Fitting a nanobody to a plasmid stabilization protein

A surface that mixes charged and greasy side chains poses two chemical problems at once. Hydrophobic groups are favorable to bury, while charged groups give up their water only at a cost that new partners must repay. The largely helical site considered here, on a plasmid stabilization protein from Pseudomonadota, has both kinds close together.

The target sequence is: MSHIKLSGRARGDIIQLYDFLAQFDLTVADNGNDAIIAGLEYLEAHPHSGAPVEDRPNVRKSIVAFGASGYLIFHKRYDKMDTNLIARIIHQKEWYDARTIGLAEEKIEEIQLN

The starting binder is a nanobody, a single antibody domain: QVQLQESGGGLVQPGGSLRLSCAASGFIFDDYRNYWVRQAPEKGLEWVSTIRGSRNFRYYKDSVKGRFTVSRDNAKNTLYLQMNSLKPEDAAQYYCARRDRGSPGIDYRGQGTQVTVSS

Folding the sequences together gives this model.
């Protein structure tokens, strides 16, 4: 199994996505959270999976199906460490809406593997 | 058989603290999603906090963030809720609960423990 490391922002993304939904529908929040965790487990088992991100050669995005839209997991591969750093986890609609108006790159920041 | 037993409730003044405990038997907390929920008179059940065994994530309702801390002691099979800076709106019957994977919702909860906040 390859290693997964959650950046502080990705950990915050997971928490924020859950905390918001849980106040309205705990079952929906739980199911979305389970889908995200399963996506991370899939990446541990398939460390080179995901689609490339334009203009970011070491970044990939993995799709997590949930509801009508789902989530994107953005991850950086560090082969020497056998590690995937999880940079962000973003609702799919939010990501593509941001790309339409040219703000998507702000959601992906370079984070050092420590 | 699954059992959950809450304790640690009581009467406290605004700004005070309480620590709730939930002793479990018949299952291991680490395998399940565990919750604290509460119910005030004439209100529905309200989610307070979640702790997930996998990757040890902790989640909180916005109004309790920074004041409440959920934790788990696997050796004692016990879930805790440390409640600081208590407010009158926190007064409720507090329940420890769990959800089995694949369940449509909470499948077990205890009898609850009463938290009263008054001057």
């Amino acid at each position: 199994m390859s290693h997964i490391k959650l950046s502080g922002r990705a950990r915050g993304d997971i928490i924020q996505l859950y905390d918001f939904l849980a106040q309205f529908d705990l079952t929906v929040a739980d199911n979305g959270n389970d889908a995200i965790i399963a996506g991370l487990e899939y990446l541990e088992a398939h460390p080179h999976s995901g689609a490339p991100v334009e203009d970011r050669p070491n970044v990939r995005k993995s799709i997590v199906a949930f509801g009508a839209s789902g989530y994107l997991i953005f991850h950086k591969r560090y082969d020497k460490m056998d590690t995937n750093l999880i940079a962000r986890i973003i609702h799919q609609k939010e990501w593509y809406d941001a790309r339409t108006i040219g703000l998507a790159e702000e959601k992906i920041e370079e984070i050092q593997l420590n | 058989q699954v059992q959950l037993q809450e304790s640690g409730g009581g009467l406290v003044q605004p700004g005070g603290s309480l620590r709730l405990s939930c002793a479990a038997s018949g299952f291991i907390f680490d395998d399940y999603r565990n919750y604290w929920v509460r119910q005030a008179p004439e209100k529905g059940l309200e989610w307070v906090s979640t702790i997930r065994g996998s990757r040890n994530f902790r989640y909180y309702k916005d109004s309790v963030k920074g004041r409440f801390t959920v934790s788990r002691d696997n050796a004692k099979n016990t879930l805790y809720l440390q409640m600081n800076s208590l407010k009158p709106e926190d007064a409720a019957q507090y329940y420890c609960a769990r959800r089995d994977r694949g369940s449509p919702g909470i499948d077990y909860r205890g009898q609850g423990t009463q938290v009263t906040v008054s001057s």

All the structures and outcomes here are computed predictions, judged at the binding interface, and none is a measurement. Residues are numbered sequentially along each chain, without an antibody numbering scheme. Each variant is built on the best design so far, called the reference, and compared with it.

The starting nanobody uses its three binding loops, CDR1, CDR2 and CDR3, as well as its framework. Its Arg33, Tyr35 and Arg99 gather around target Asp30, while its framework Trp47 lies across target Tyr18, Asp19, Ala22, Gln23 and Leu26.

The first variant, Phe57Leu in CDR2, is a poorer predicted binder. The phenylalanine rests against target Leu6, Arg11, Ile14 and Ile15, whereas leucine reaches only Arg11. Both side chains are hydrophobic, so the likely difference is that a broad ring covers this patch better.

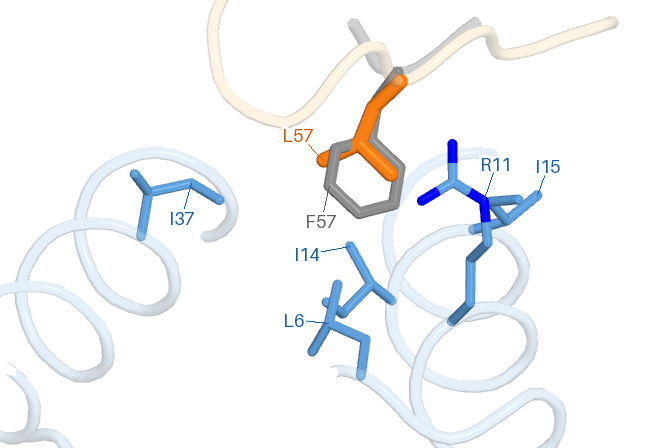
Phe57Leu with target Leu6, Arg11, Ile14 and Ile15, showing the old side chain in gray, the new one in orange and the target's residues in blue. The close-ups each come from a single predicted structure, whose polar contacts are dashed; some don't hold up in repeat predictions, and the text doesn't count them.

With Arg33Tyr + Tyr59Ile, in CDR1 and CDR2, predicted binding is much weaker. In the reference, binder Arg33 forms salt bridges with target Asp30 and Asp34, and binder Tyr59 lies against target Ile14, Ile15, Tyr18 and Asp19. Both also hydrogen bond to target Asn33. The variant cannot be placed reliably on the target, and because a charge and a ring disappear together, neither edit can be blamed alone.

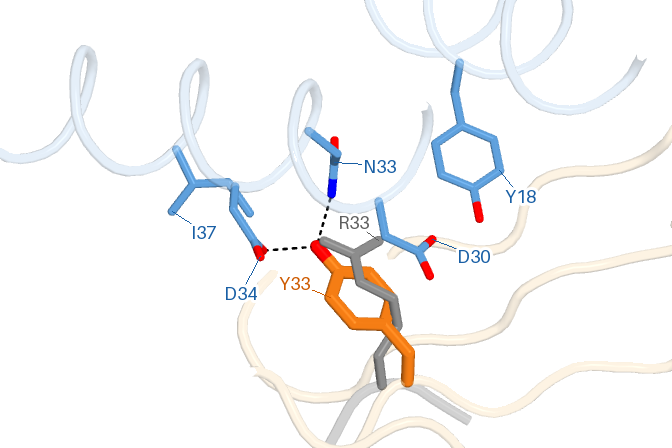
Arg33Tyr with target Asp30, Asn33 and Asp34.

Phe57Ile scores far below the reference. No dependable bound arrangement emerges, so there are no new contacts to inspect. Isoleucine branches close to the backbone, which may make it an even worse substitute than leucine for a flat ring against target Leu6, Ile14 and Ile15.

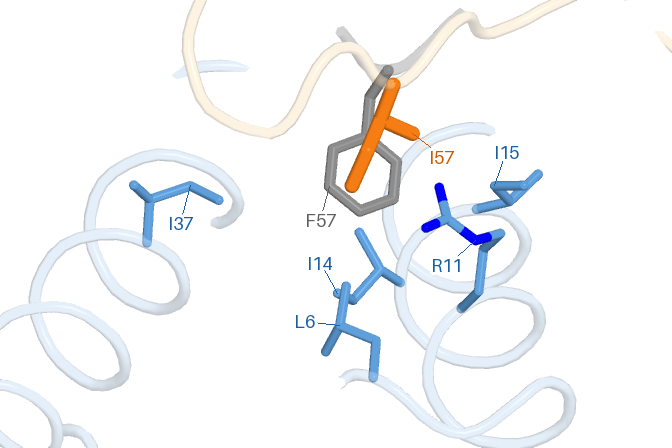
Phe57Ile with target Leu6, Arg11, Ile14 and Ile15.

Ile106Met, in CDR3, is predicted to be advantageous and joins the reference. The isoleucine leans on target Leu26, while the more flexible methionine has no consistent partner on the target in this model. The contacts do not explain the gain.

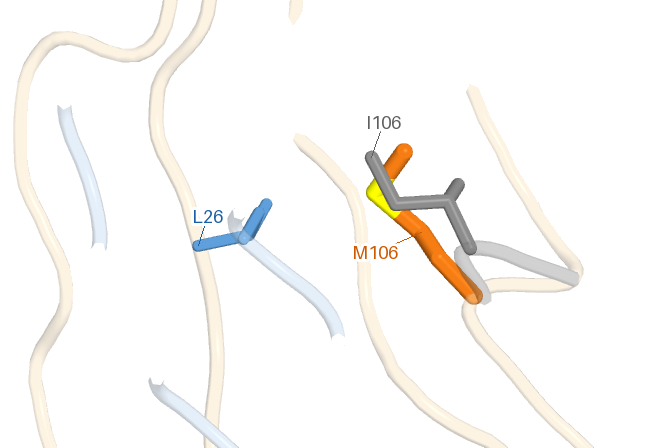
Ile106Met beside target Leu26.

Tyr59Arg is a much poorer predicted binder. The tyrosine covers target Ile14, Ile15 and Tyr18 and hydrogen bonds to target Asn33, but with arginine the complex has no trustworthy geometry. Arginine can donate hydrogen bonds too, so the trouble is probably the exchange of an aromatic ring for a charge on a hydrophobic surface.

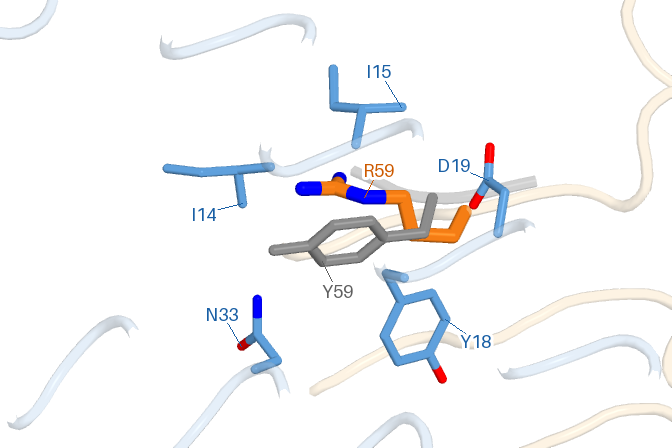
Tyr59Arg with target Ile14, Ile15, Tyr18 and Asn33.

Arg33His + Arg52Thr, in CDR1 and CDR2, is expected to hurt badly. Binder His33 still touches target Asp30 and hydrogen bonds to Asp34, but the salt bridges to both are gone. Binder Arg52 pairs with target Asp34 and rests on Ile37, whereas threonine only grazes target Asn33. Elsewhere, binder Arg55 and Phe57 pick up target Ile37, while binder Trp47 loses target Asp19 and Gln23. A plausible reading is that removing both positive charges leaves the target's aspartates poorly compensated.

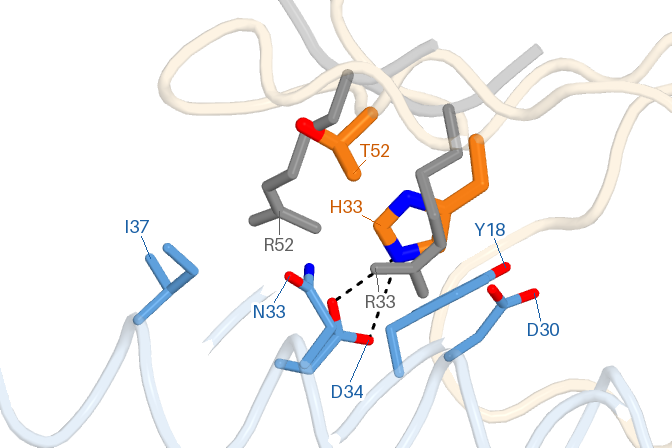
Arg33His + Arg52Thr with target Asp30, Asn33, Asp34 and Ile37.

Arg58Lys, in CDR2, scores level with the reference and is not kept. Either side chain just brushes target Ile15, so the swap preserves the charge at a position with little part in the interface.

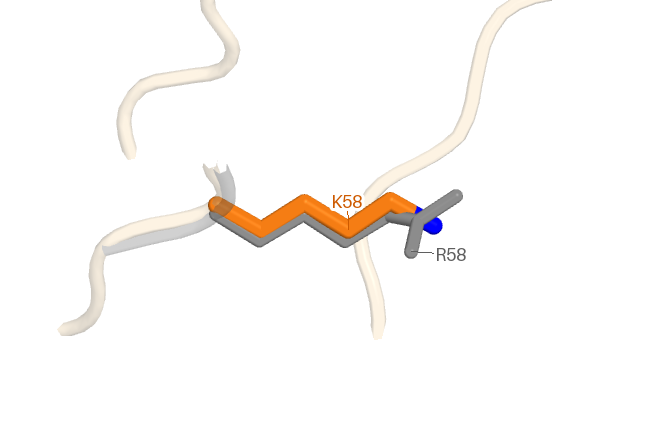
Arg58Lys, with no target residue near enough to draw.

Ser54Phe, also in CDR2, makes predicted binding stronger and is carried forward. Serine has no lasting contact with the target, but phenylalanine reaches target Ile37 and Leu40. Next door, binder Arg55 gains a hydrogen bond to the backbone of target Ile4. The ring appears to extend the interface over hydrophobic surface that serine is too small to cover.

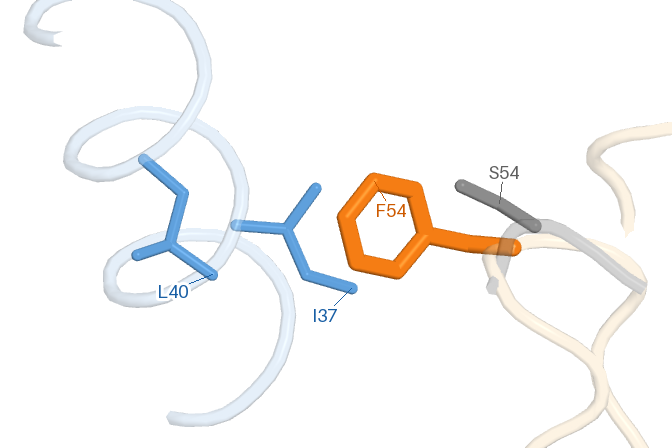
Ser54Phe with target Ile37 and Leu40.

Arg55Trp, one position along, is predicted to be damaging. Tryptophan lies against target Ile4 and Leu6, and its backbone still hydrogen bonds to target Arg11. However, it gives up arginine's salt bridge to target Glu44 and the hydrogen bond to the Ile4 backbone, and binder Phe54 loses touch with target Leu40. The added hydrophobic bulk seems not to repay those losses.

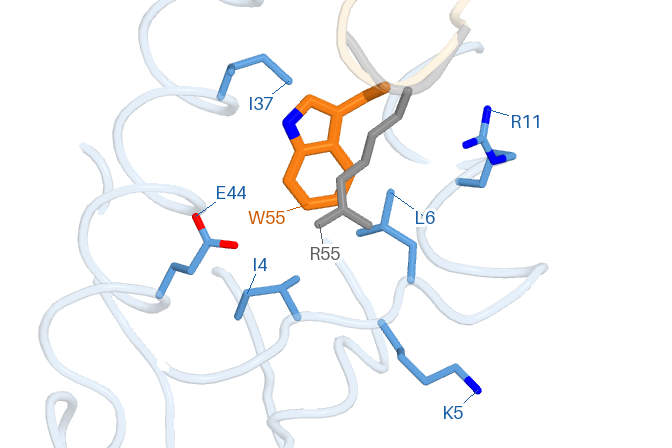
Arg55Trp with target Ile4, Leu6, Arg11 and Glu44.

Arg33Lys + Arg52His is a better predicted binder and becomes the reference. Lysine keeps the salt bridges to target Asp30 and Asp34 and the hydrogen bonds to target Asn33 and the Asp30 backbone. Binder His52 only skims target Asn33 and Ile37 and has no salt bridge to Asp34. That aspartate instead gains a hydrogen bond from binder Tyr32 and a salt bridge from binder Arg99, while binder Met106 settles against target Leu26.

Position 52 also loses its salt bridge in Arg33His + Arg52Thr, with the opposite outcome. This suggests that the positive charge at binder position 33 is the more important one, although neither pair separates its two edits.

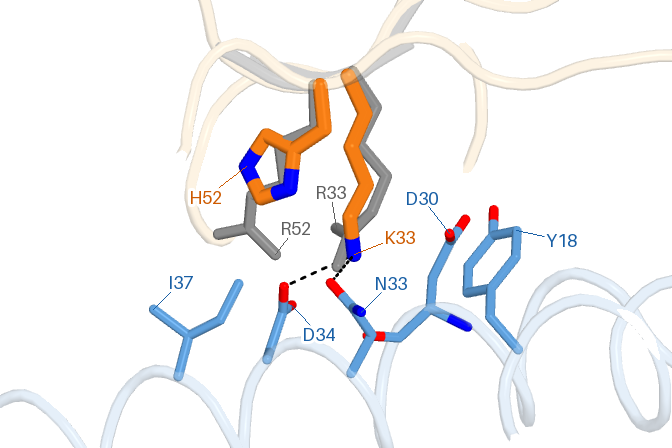
Arg33Lys + Arg52His with target Asp30, Asn33, Asp34 and Ile37.

Lys33Asn + Phe54Leu scores far below this reference. The binder's new asparagine offers a hydrogen bond to target Asp30 in place of lysine's salt bridges, and leucine fails to hold the ring's contacts with target Ile37 and Leu40. Binder Tyr32 also loses its hydrogen bond to target Asp34, and binder Arg55 loses those to target Ile4 and Arg11 while gaining contact with Ile37. The lost charge and the lost ring may both contribute.

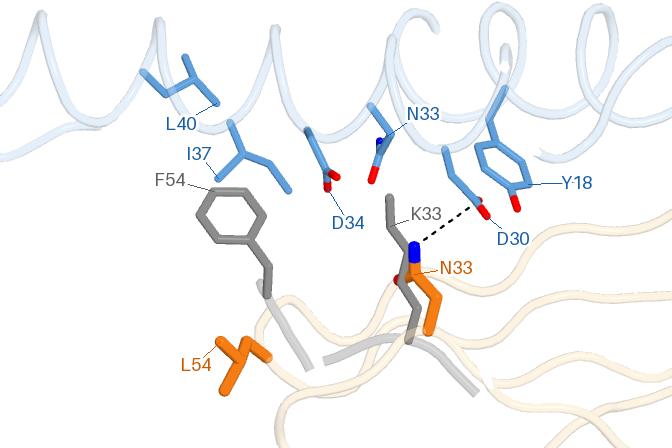
Lys33Asn + Phe54Leu with target Asp30, Asp34, Ile37 and Leu40.

Arg58Lys, tried on the updated reference, leaves predicted binding about the same and is not adopted. As before, arginine and lysine each make only glancing contact with target Ile15.

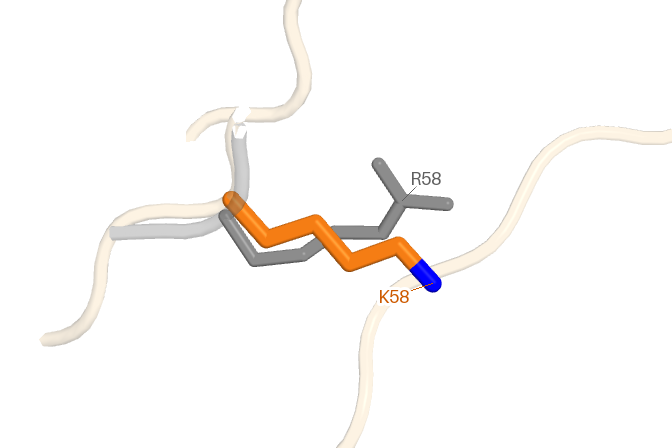
Arg58Lys, with no target residue within drawing distance.

Tyr59Arg, also repeated on this reference, is predicted to be severely damaging. Without the tyrosine against target Ile14, Ile15 and Tyr18, the nanobody again has no reliable placement. The gains made elsewhere apparently cannot make up for this substitution.

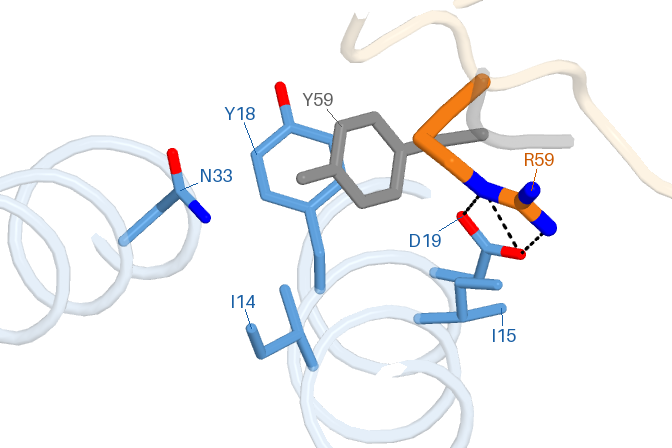
Tyr59Arg among target Ile14, Ile15, Tyr18, Asp19 and Asn33.

Tyr32Pro, in CDR1, is predicted to be tolerated, with no real change, so tyrosine stays. Proline drops the hydrogen bond to target Asp34, and binder Lys33 loses its bond to the backbone of target Asp30. Meanwhile binder Arg101 gains a salt bridge with target Glu41. Either these changes roughly cancel or the lost hydrogen bonds are worth little.

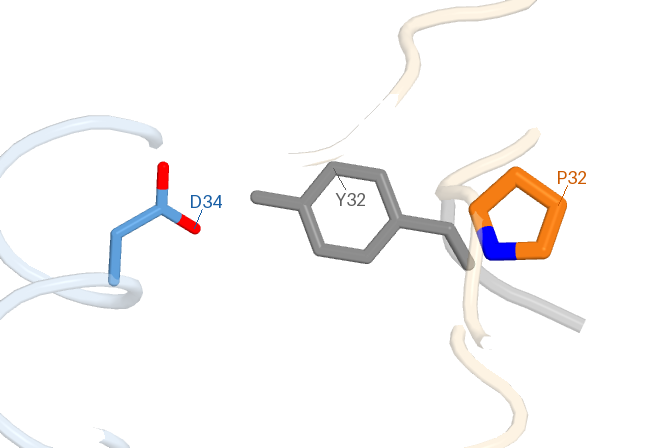
Tyr32Pro beside target Asp34.

Arg55Glu + Ser103Ala, in CDR2 and CDR3, scores about the same as the reference and is not carried forward. Reversing the charge at position 55 removes the salt bridge to target Glu44 and the hydrogen bond to the backbone of target Ile4, and binder Asn56 loses its backbone bond to target Arg11. In return, glutamate forms a salt bridge with that arginine and touches target Leu6. With target charges of both signs nearby, position 55 seems able to find a partner either way. Neither residue at binder position 103 engages the target consistently.

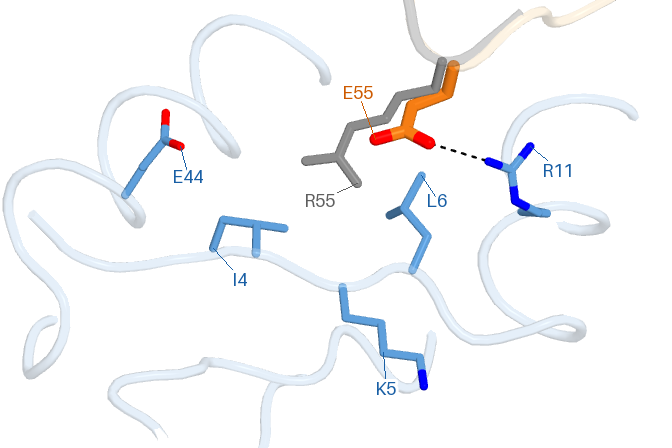
Arg55Glu with target Ile4, Leu6, Arg11 and Glu44.

Phe57Tyr is expected to hurt. The ring keeps target Arg11 and Ile14 but loses Leu6 and Ile15. Binder Arg55 and Asn56 also lose their backbone hydrogen bonds to target Arg11, and the salt bridge to target Glu44 breaks. Tyrosine adds only a hydroxyl, which may be hard to accommodate in this mostly hydrophobic spot without shifting the loop.

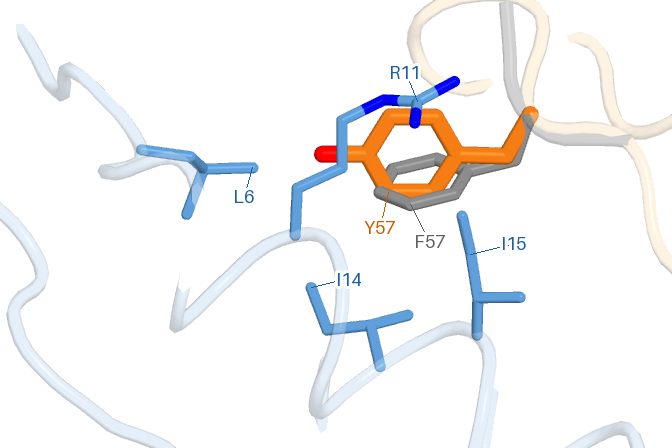
Phe57Tyr with target Leu6, Arg11, Ile14 and Ile15.

With Arg58Lys + Ser103Ala, predicted binding is essentially unchanged, and the reference stands. Lysine grazes target Ile15 as arginine does, and alanine, like serine, finds no regular partner on the target.

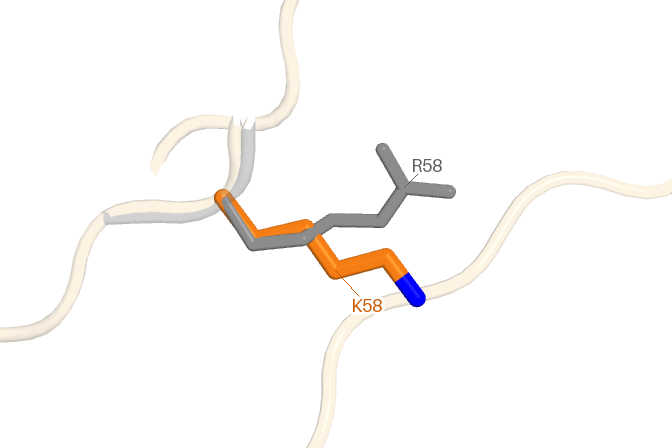
Arg58Lys, with no target residue close enough to appear.

The best design overall carries Arg33Lys + Arg52His + Ser54Phe + Ile106Met. It is a far better predicted binder than the starting nanobody, and its interface is modelled with confidence.

Its sequence is: QVQLQESGGGLVQPGGSLRLSCAASGFIFDDYKNYWVRQAPEKGLEWVSTIHGFRNFRYYKDSVKGRFTVSRDNAKNTLYLQMNSLKPEDAAQYYCARRDRGSPGMDYRGQGTQVTVSS

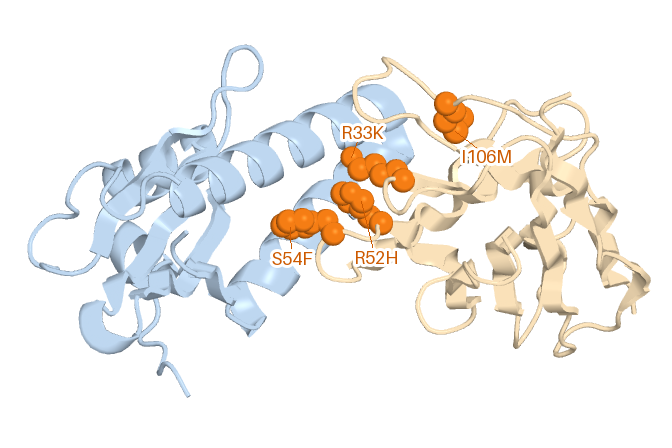
The whole final complex, with the target in pale blue, the binder in pale orange and the side chains that differ from the start as orange spheres.

Against this target, the predictions favor aromatic rings from CDR2 on the hydrophobic patches. Binder Phe57 covers target Leu6, Ile14 and Ile15, and leucine, isoleucine and tyrosine all do worse there. Binder Tyr59 combines packing around target Tyr18 with a hydrogen bond to target Asn33, and binder Phe54 adds target Ile37 and Leu40. Opposite target Asp30 and Asp34, the predictions favor positive charge, best supplied here by binder Lys33, alongside Arg99 and with histidine at position 52. They also prefer methionine to isoleucine at binder position 106, for reasons that remain unclear. Binder Tyr35, Trp47 and Arg99 sit in the interface but are never edited, so their preferences are untested.

There appears to be more freedom at binder positions 32, 58 and 103, and position 55 seems to accept either charge better than it accepts tryptophan. The changes the predictions advise against are shrinking the rings at 54 and 57, adding a hydroxyl at 57, putting arginine at 59, and combinations that remove the positive charge at 33.